The target is a cyclin from Rhodosorus marinus: MDSVLACYEDQEVIRLTGSELVSAVGEALERACCGDDEDFDAEIPLSFYGTHKQSMGVRKYVLRLYEYLDCSDVAFTTALIYLDRIQASNKNNRLTPLNLHRLFATAVLVAIKYHDDEHFSNEYYAQVFGMKGLEEINELEALFLSMMDFRVGVSEKEYYFYKMHLIQSQMEIPTHTSIEFCTSPVACSAA

The starting design is a 64-residue minibinder: MAKMTIEEFEKMPARELFRLLYDSYKTGKYSEEAQELLELLSTNPEARESFKERFRKYLKEARR

The predicted pose of the binder on its target:
């Protein structure tokens, strides 16, 4: 009996929630992250790049954001979708250890502001993200929206497609594989 | 749900467009009008490019 495969119902995708969902998002980001920082992408603004690689791994960072932001887990899956769209828009838009934390934090910020009922001022977000202050986070938000071509909406169908992908990746994850985020034809047409 | 038209977008002063979207710096939420603007920009390439250029100019002035 293939009980593992039988768990891939729409209901099973919906049940992945909370810190488990957020952890799965962190794992997907870790796998998608390019290990080589020498190939900086000119299409992603320099503001998103740090001067050194963050010592905290992306999985721990993502869970820390969830703890401090007290926001819906939906924001984290949505942020992952945003980053996948950015990478799909230009092959040179690569997630790297130098840009990932700031890109993901900004993606979560936008997702919260657009989709979530609970929200804080940009001043608080800057503190949580470890940014210098309001001016920096305001700039990152504006640049991020521009990179997204302001396409910040996510349909229910697109959202659950990504959740199903997250569940599958947790069940079949080999060590040290490069896994690109998936863009489906359904997800491409809504804008 | 109300929709922002291209005519409304073109008539609105740049300062008001940016206030609509970026008032969220204080409130932490995109207002309904901001979401209407985001939808227009997401679906209209001409409006999007116009907004990006006007905003780029606005950012340079704000950072002085």

The site spans helical and loop residues of the target. One part runs from Lys113 and Tyr114 to Asn122 and meets the binder's helix 2 and the loop after it. The other runs from Asn138 to Arg151, mixing acidic side chains with the nonpolar Ala142, Leu145 and Phe150, and meets helices 2, 3 and 4. All structures and effects on binding are computed, not measured. Each candidate is made from the current lead, the best design so far, and compared with it.

With Arg63Val, the binder is predicted to rank far below the starting design. Arg63, near the end of helix 4, forms salt bridges with the target's Glu135 and Glu139. Valine is short, uncharged and less suited to a helix, and the candidate has no reliable bound arrangement. Losing charge complementarity may contribute, although the size of the effect leaves room for other causes.

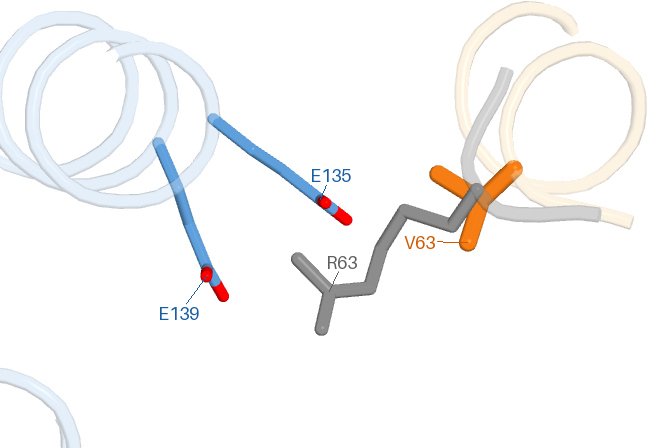
Arg63Val overlaid on the lead's pose beside target Glu135 and Glu139, with the old side chain in gray, the new one in orange and target residues in blue. Dashes in these pictures mark polar contacts in a single prediction; the text goes by what most predictions agree on, which may be fewer bonds.

Under Tyr30Phe, predicted binding is far worse. Tyr30, in the loop after helix 2, lies against the target's Lys113 and Tyr114, makes a backbone hydrogen bond with Lys113, and hydrogen-bonds to Glu141. Phenylalanine keeps the ring and removes only the hydroxyl, yet the complex can no longer be modelled with confidence. This suggests that the bond to Glu141 helps anchor the loop.

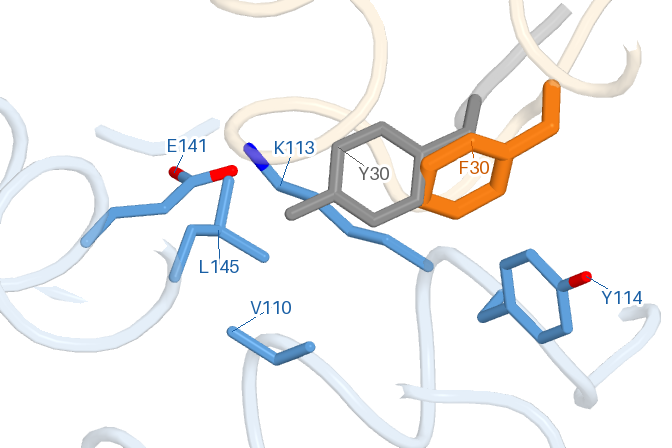
Tyr30Phe overlaid on the lead's pose near target Lys113, Tyr114 and Glu141.

The predicted effect of Arg54Tyr is favorable. Neither arginine nor tyrosine at this helix 4 position keeps a steady contact with the target, so the contacts do not explain the gain. An effect within the binder's own fold is possible. The candidate becomes the current lead, and Tyr54 is carried forward.

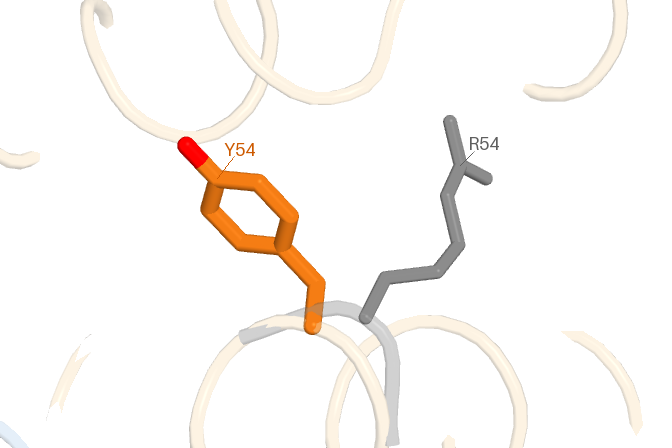
Arg54Tyr, with no target residue close enough to be drawn.

For Tyr30Arg + Arg48Met, the computed verdict is a large loss. The first change removes the loop's aromatic ring. The second replaces a helix 4 arginine that rests on the target's Asp149 and Phe150, close to the like charge of its Arg151. No dependable complex emerges, and this candidate alone cannot show which change is responsible.

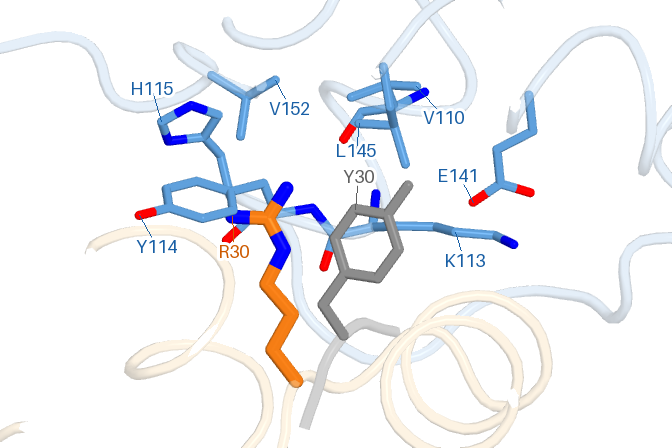
Tyr30Arg, from the paired change, overlaid on the lead's pose near target Lys113, Tyr114 and Glu141.

With Tyr30Arg alone, the binder likely ranks far below the current lead. Its placement is again uncertain, so this change is sufficient for a loss like that of the pair. Arginine could in principle pair with the target's Glu141, but it lacks the ring and would bring positive charge near Lys113. Taken with the phenylalanine result, this implies that the position needs ring and hydroxyl together.

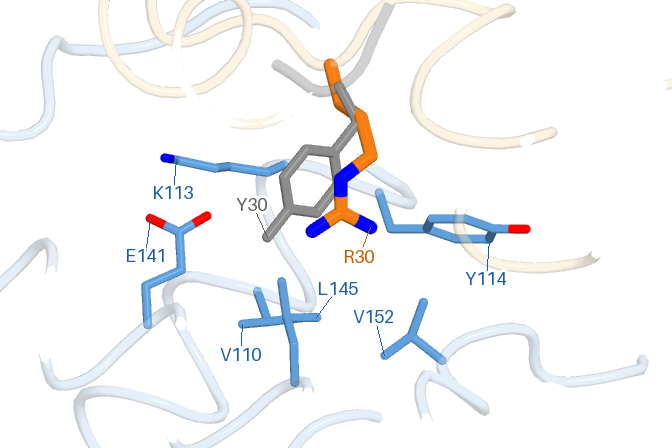
Tyr30Arg overlaid on the lead's pose among target Val110, Lys113, Tyr114, Glu141 and Leu145.

Under Lys26Arg, predicted binding is essentially unaffected. Both side chains only graze the target's Ser121 from helix 2. Exchanging one long, positive residue for another at the rim alters little, and the lead keeps its lysine.

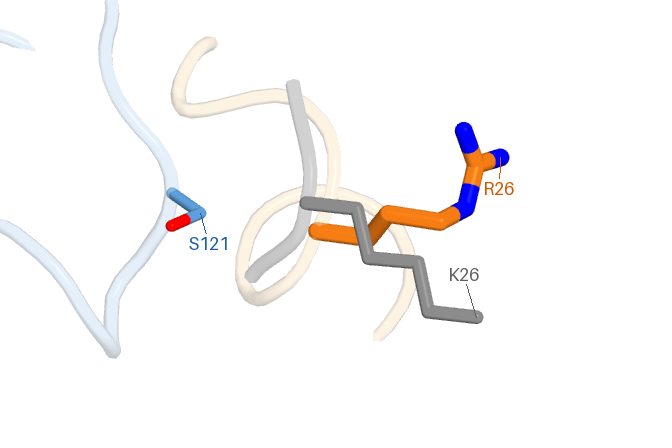
Lys26Arg beside target Ser121.

The modelled effect of Arg48Met alone is about neutral. Methionine still rests on the target's Asp149 and removes the like charge near Arg151, but it gives up the contact with Phe150. The binder's Lys52 also loses touch with target Ser146. Relief of repulsion and loss of packing may cancel, and the change is not kept.

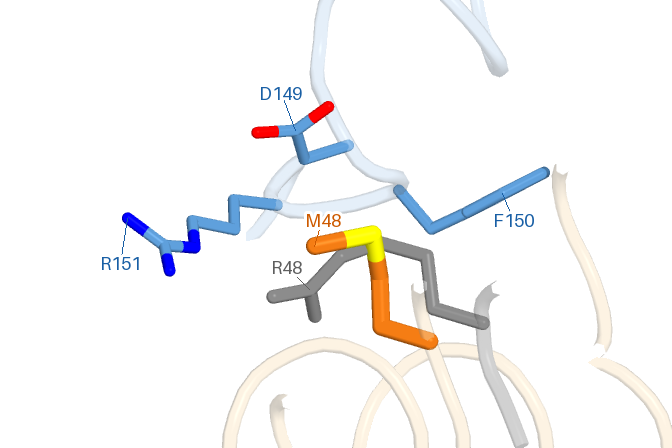
Arg48Met with target Asp149, Phe150 and Arg151.

For Arg48Tyr, the predicted verdict is a large loss. Tyrosine lies against the target's Asp149 and gains a hydrogen bond to it, but no longer touches Phe150. One helical turn away, the binder's Lys52 loses its salt bridge with Asp149 and its packing against Ser146 and Phe150. Since flexible methionine is tolerated, the bulky, rigid ring probably disturbs how helix 4 sits. A new hydrogen bond can cost more than it brings.

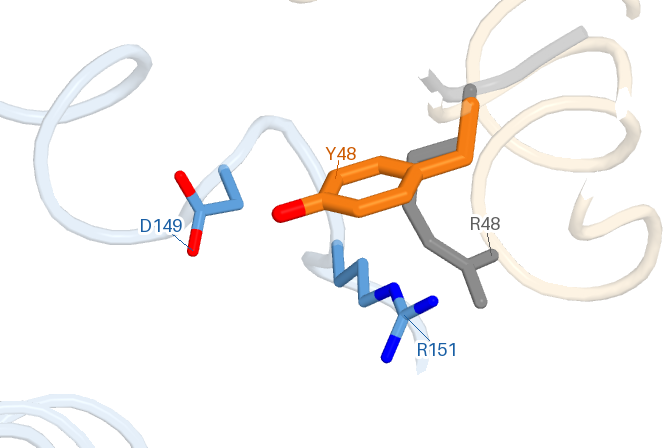
Arg48Tyr near target Asp149 and Arg151, with the earlier binder overlaid on the new pose.

With Phe51Met, the binder likely ranks alongside the current lead. Either residue reaches from helix 4 to the target's Phe150, suggesting that this hydrophobic contact does not require a second aromatic ring. The binder's Ser42 gains a contact with Phe150, while its Ser24 loses a backbone hydrogen bond to target Lys113. Phe51 stays.

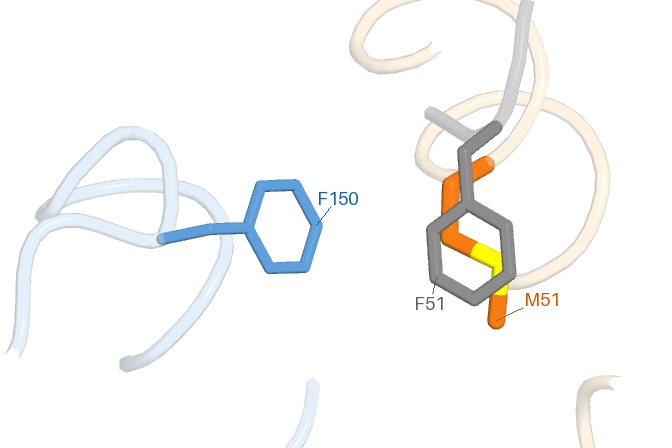
Phe51Met against target Phe150.

Under Lys29Phe, predicted binding is about the same. The loop lysine hydrogen-bonds to the backbone of the target's Asp116, whereas phenylalanine leans on His119. A polar contact appears to be traded for a packing contact of similar worth, and the lead is unchanged.

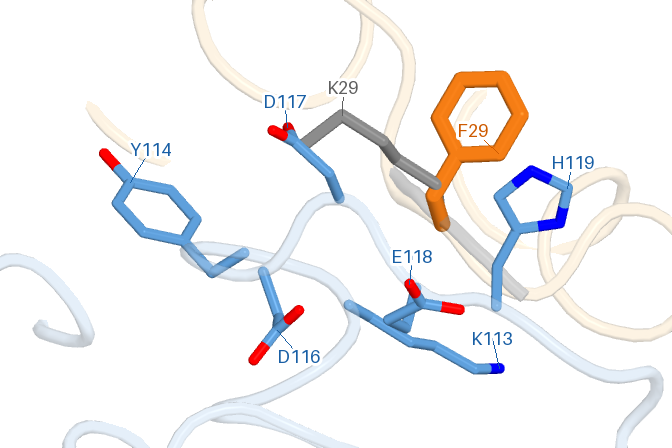
Lys29Phe beside the target stretch that includes Asp116 and His119.

The computed effect of Leu41Pro is strongly unfavorable. Leu41, in helix 3, is one of several binder side chains gathered around the target's Phe150. Proline cannot donate a backbone hydrogen bond and offers less nonpolar reach, so it probably harms both the helix and the contact. The candidate finds no convincing position on the target.

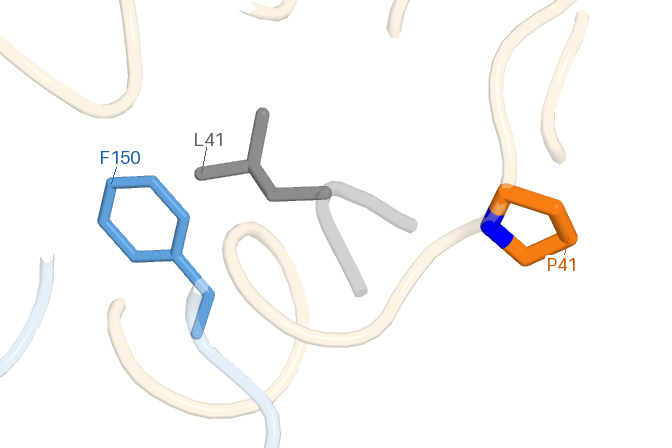
Leu41Pro overlaid on the lead's pose beside target Phe150.

For Ala34Leu + Phe51Leu, the predicted verdict is a loss. Position 34, in helix 3, has no stable target contact with either side chain, and Leu51 still touches the target's Phe150. Elsewhere, the binder's Ser24 stops packing against target Lys113, and its Lys52 against Phe150. Extra bulk at 34 or the shorter, branched residue at 51 could shift the helices, but neither change is tested alone.

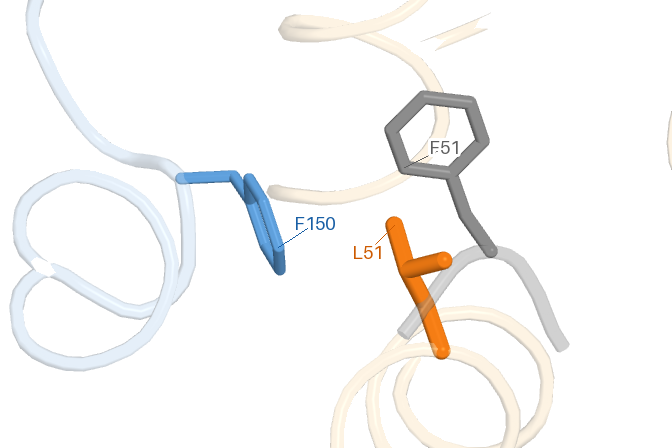
Phe51Leu, from the paired change, against target Phe150.

With Gly28Trp, the binder is expected to rank below the current lead. The loop glycine only brushes the target's Lys113, Phe120 and Tyr125. Tryptophan does settle against Phe120, but the binder's Ser24 loses a hydrogen bond and packing with Lys113, and its Tyr25 loses a backbone hydrogen bond with target Asn122. The large ring seems to push its neighbors out of place, and the loop may also need glycine's backbone freedom.

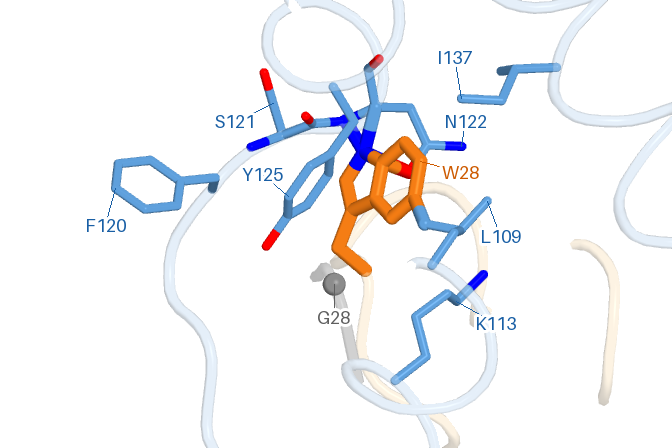
Gly28Trp among target residues including Lys113, Phe120, Asn122 and Tyr125.

Under Leu41Arg, predicted binding is far worse. The leucine that meets the target's Phe150 gives way to a charged residue, and no trustworthy complex results. Arginine suits helices well, so helix breaking cannot account for both substitutions here. The likelier common cause is loss of a well-fitted hydrophobic side chain.

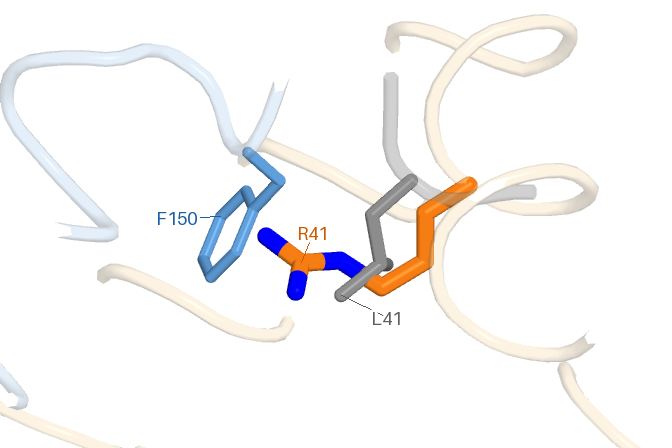
Leu41Arg overlaid on the lead's pose beside target Phe150.

The predicted effect of Lys26Ile is roughly neutral. Isoleucine, like lysine and arginine, makes only glancing contact with the target's Ser121. Neither charge nor shape seems to matter much at this position in the current lead, which retains Lys26.

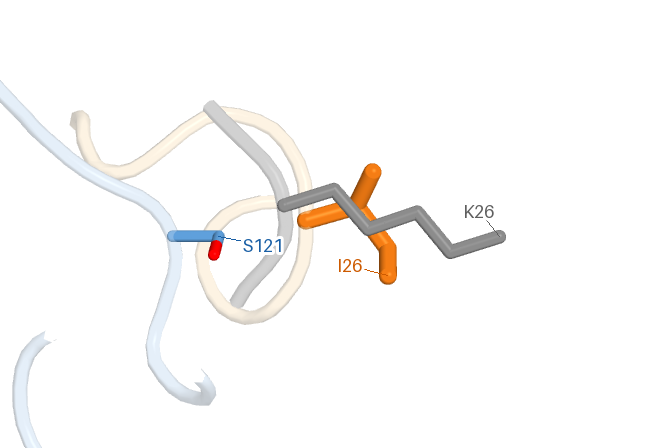
Lys26Ile beside target Ser121.

For Phe55Met, the computed verdict is a gain. Methionine preserves the contacts from helix 4 to the target's Ala142 and Phe150. The binder's Lys52 gains a hydrogen bond to the backbone of target Ser146, while its Arg63 loses the salt bridge with Glu139, which is therefore not indispensable. A slimmer, more flexible side chain may let the helix settle better. This candidate, with Tyr54 and Met55, becomes the current lead.

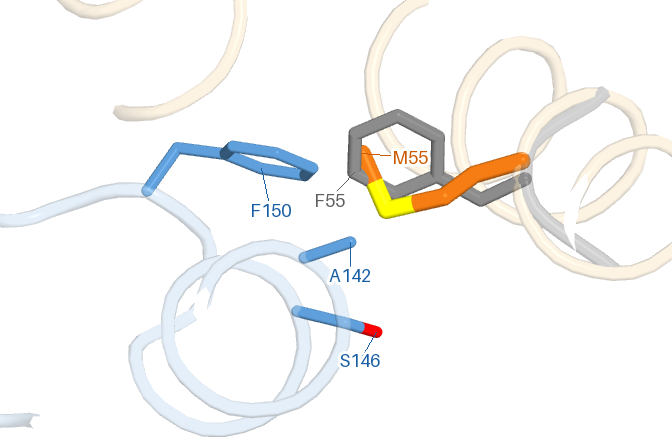
Phe55Met with target Ala142, Ser146 and Phe150.

With Arg48Met on this background, the binder likely ranks alongside the current lead. This time methionine keeps both of arginine's contacts, with the target's Asp149 and Phe150, and the salt bridge from binder Arg63 to target Glu139 returns. That brings no clear benefit, so Arg48 stays. Its charge again appears unnecessary.

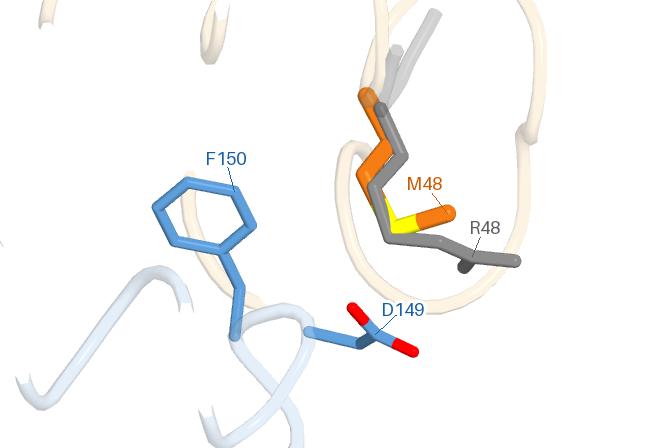
Arg48Met on the Met55 background, with target Asp149 and Phe150.

Under Tyr25Phe + Lys26Arg, predicted binding is better. Tyr25, in helix 2, lies against the target's Asn122, Asn138 and Glu141. Phe25 gives up packing on Asn122 but keeps the other two and reaches the nonpolar Ala142 and Leu145, while its backbone hydrogen-bonds to Lys113 and Asn122. Arg26 touches the target only lightly. The binder's Ser24 loses its contacts with Lys113, but its Thr27 gains a backbone hydrogen bond to that residue, and its Leu21 and Tyr22 gain contacts with target Leu145 and Asn138, respectively.

Removing the hydroxyl plausibly lets the ring sit against a more hydrophobic surface. Lys26Arg was neutral on an earlier lead, which points toward Phe25, but Tyr25Phe is never tested alone and the two changes may cooperate. Both are carried forward.

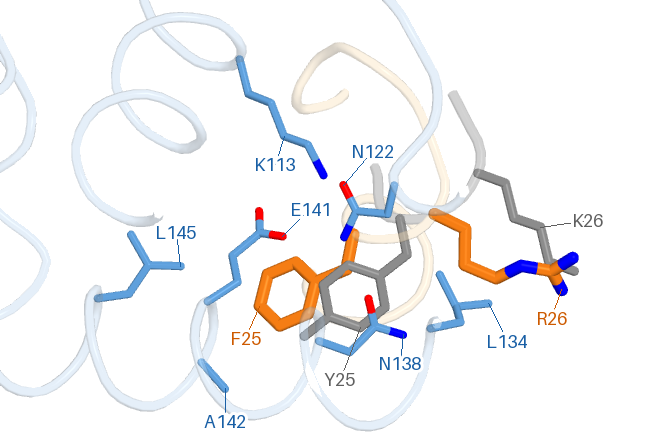
Tyr25Phe + Lys26Arg with target Lys113, Asn122, Leu134, Asn138, Glu141, Ala142 and Leu145.

The best design overall is Tyr25Phe + Lys26Arg + Arg54Tyr + Phe55Met, which has a confidently modelled interface and is predicted to rank far above the starting design.

Its sequence is: MAKMTIEEFEKMPARELFRLLYDSFRTGKYSEEAQELLELLSTNPEARESFKEYMRKYLKEARR

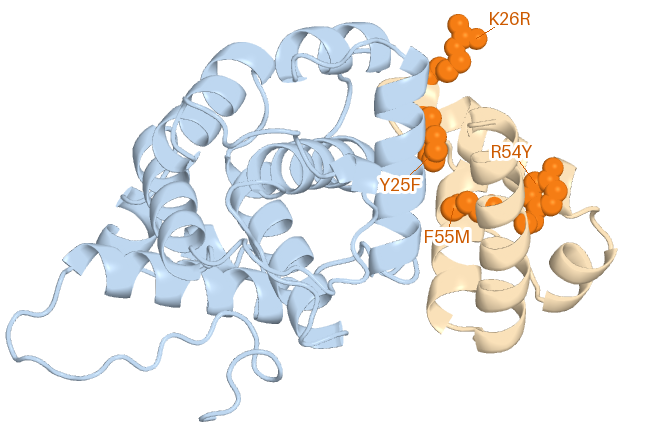
The final complex, with the target in pale blue, the binder in pale orange and the side chains that differ from the start as orange spheres.

For this cyclin, the predictions favor a binder that pairs a precisely placed loop with a hydrophobic face. In the loop, they favor tyrosine at binder position 30, with its ring against the target's Lys113 and Tyr114 and its hydroxyl toward Glu141, and glycine at 28, which leaves room for backbone hydrogen bonds. The target's Phe150 is best surrounded by nonpolar binder residues: leucine at 41, phenylalanine or methionine at 51, and methionine at 55, alongside the untested Leu38. Phenylalanine at 25, accompanied by Arg26, extends this face to the target's Ala142 and Leu145.

Along the binder's helix 4, the predictions favor a flexible arginine or methionine at 48, with Lys52 left free to reach the target's Asp149 and Ser146. They also favor tyrosine at 54 and arginine over valine at 63, although neither is a steady contact in the final complex. Binder positions 26 and 29 tolerate the substitutions tried. The changes to avoid are loss of the hydroxyl or ring at 30, proline or arginine at 41, and bulky rings at 28 or 48, where one new contact comes at the expense of several neighboring ones.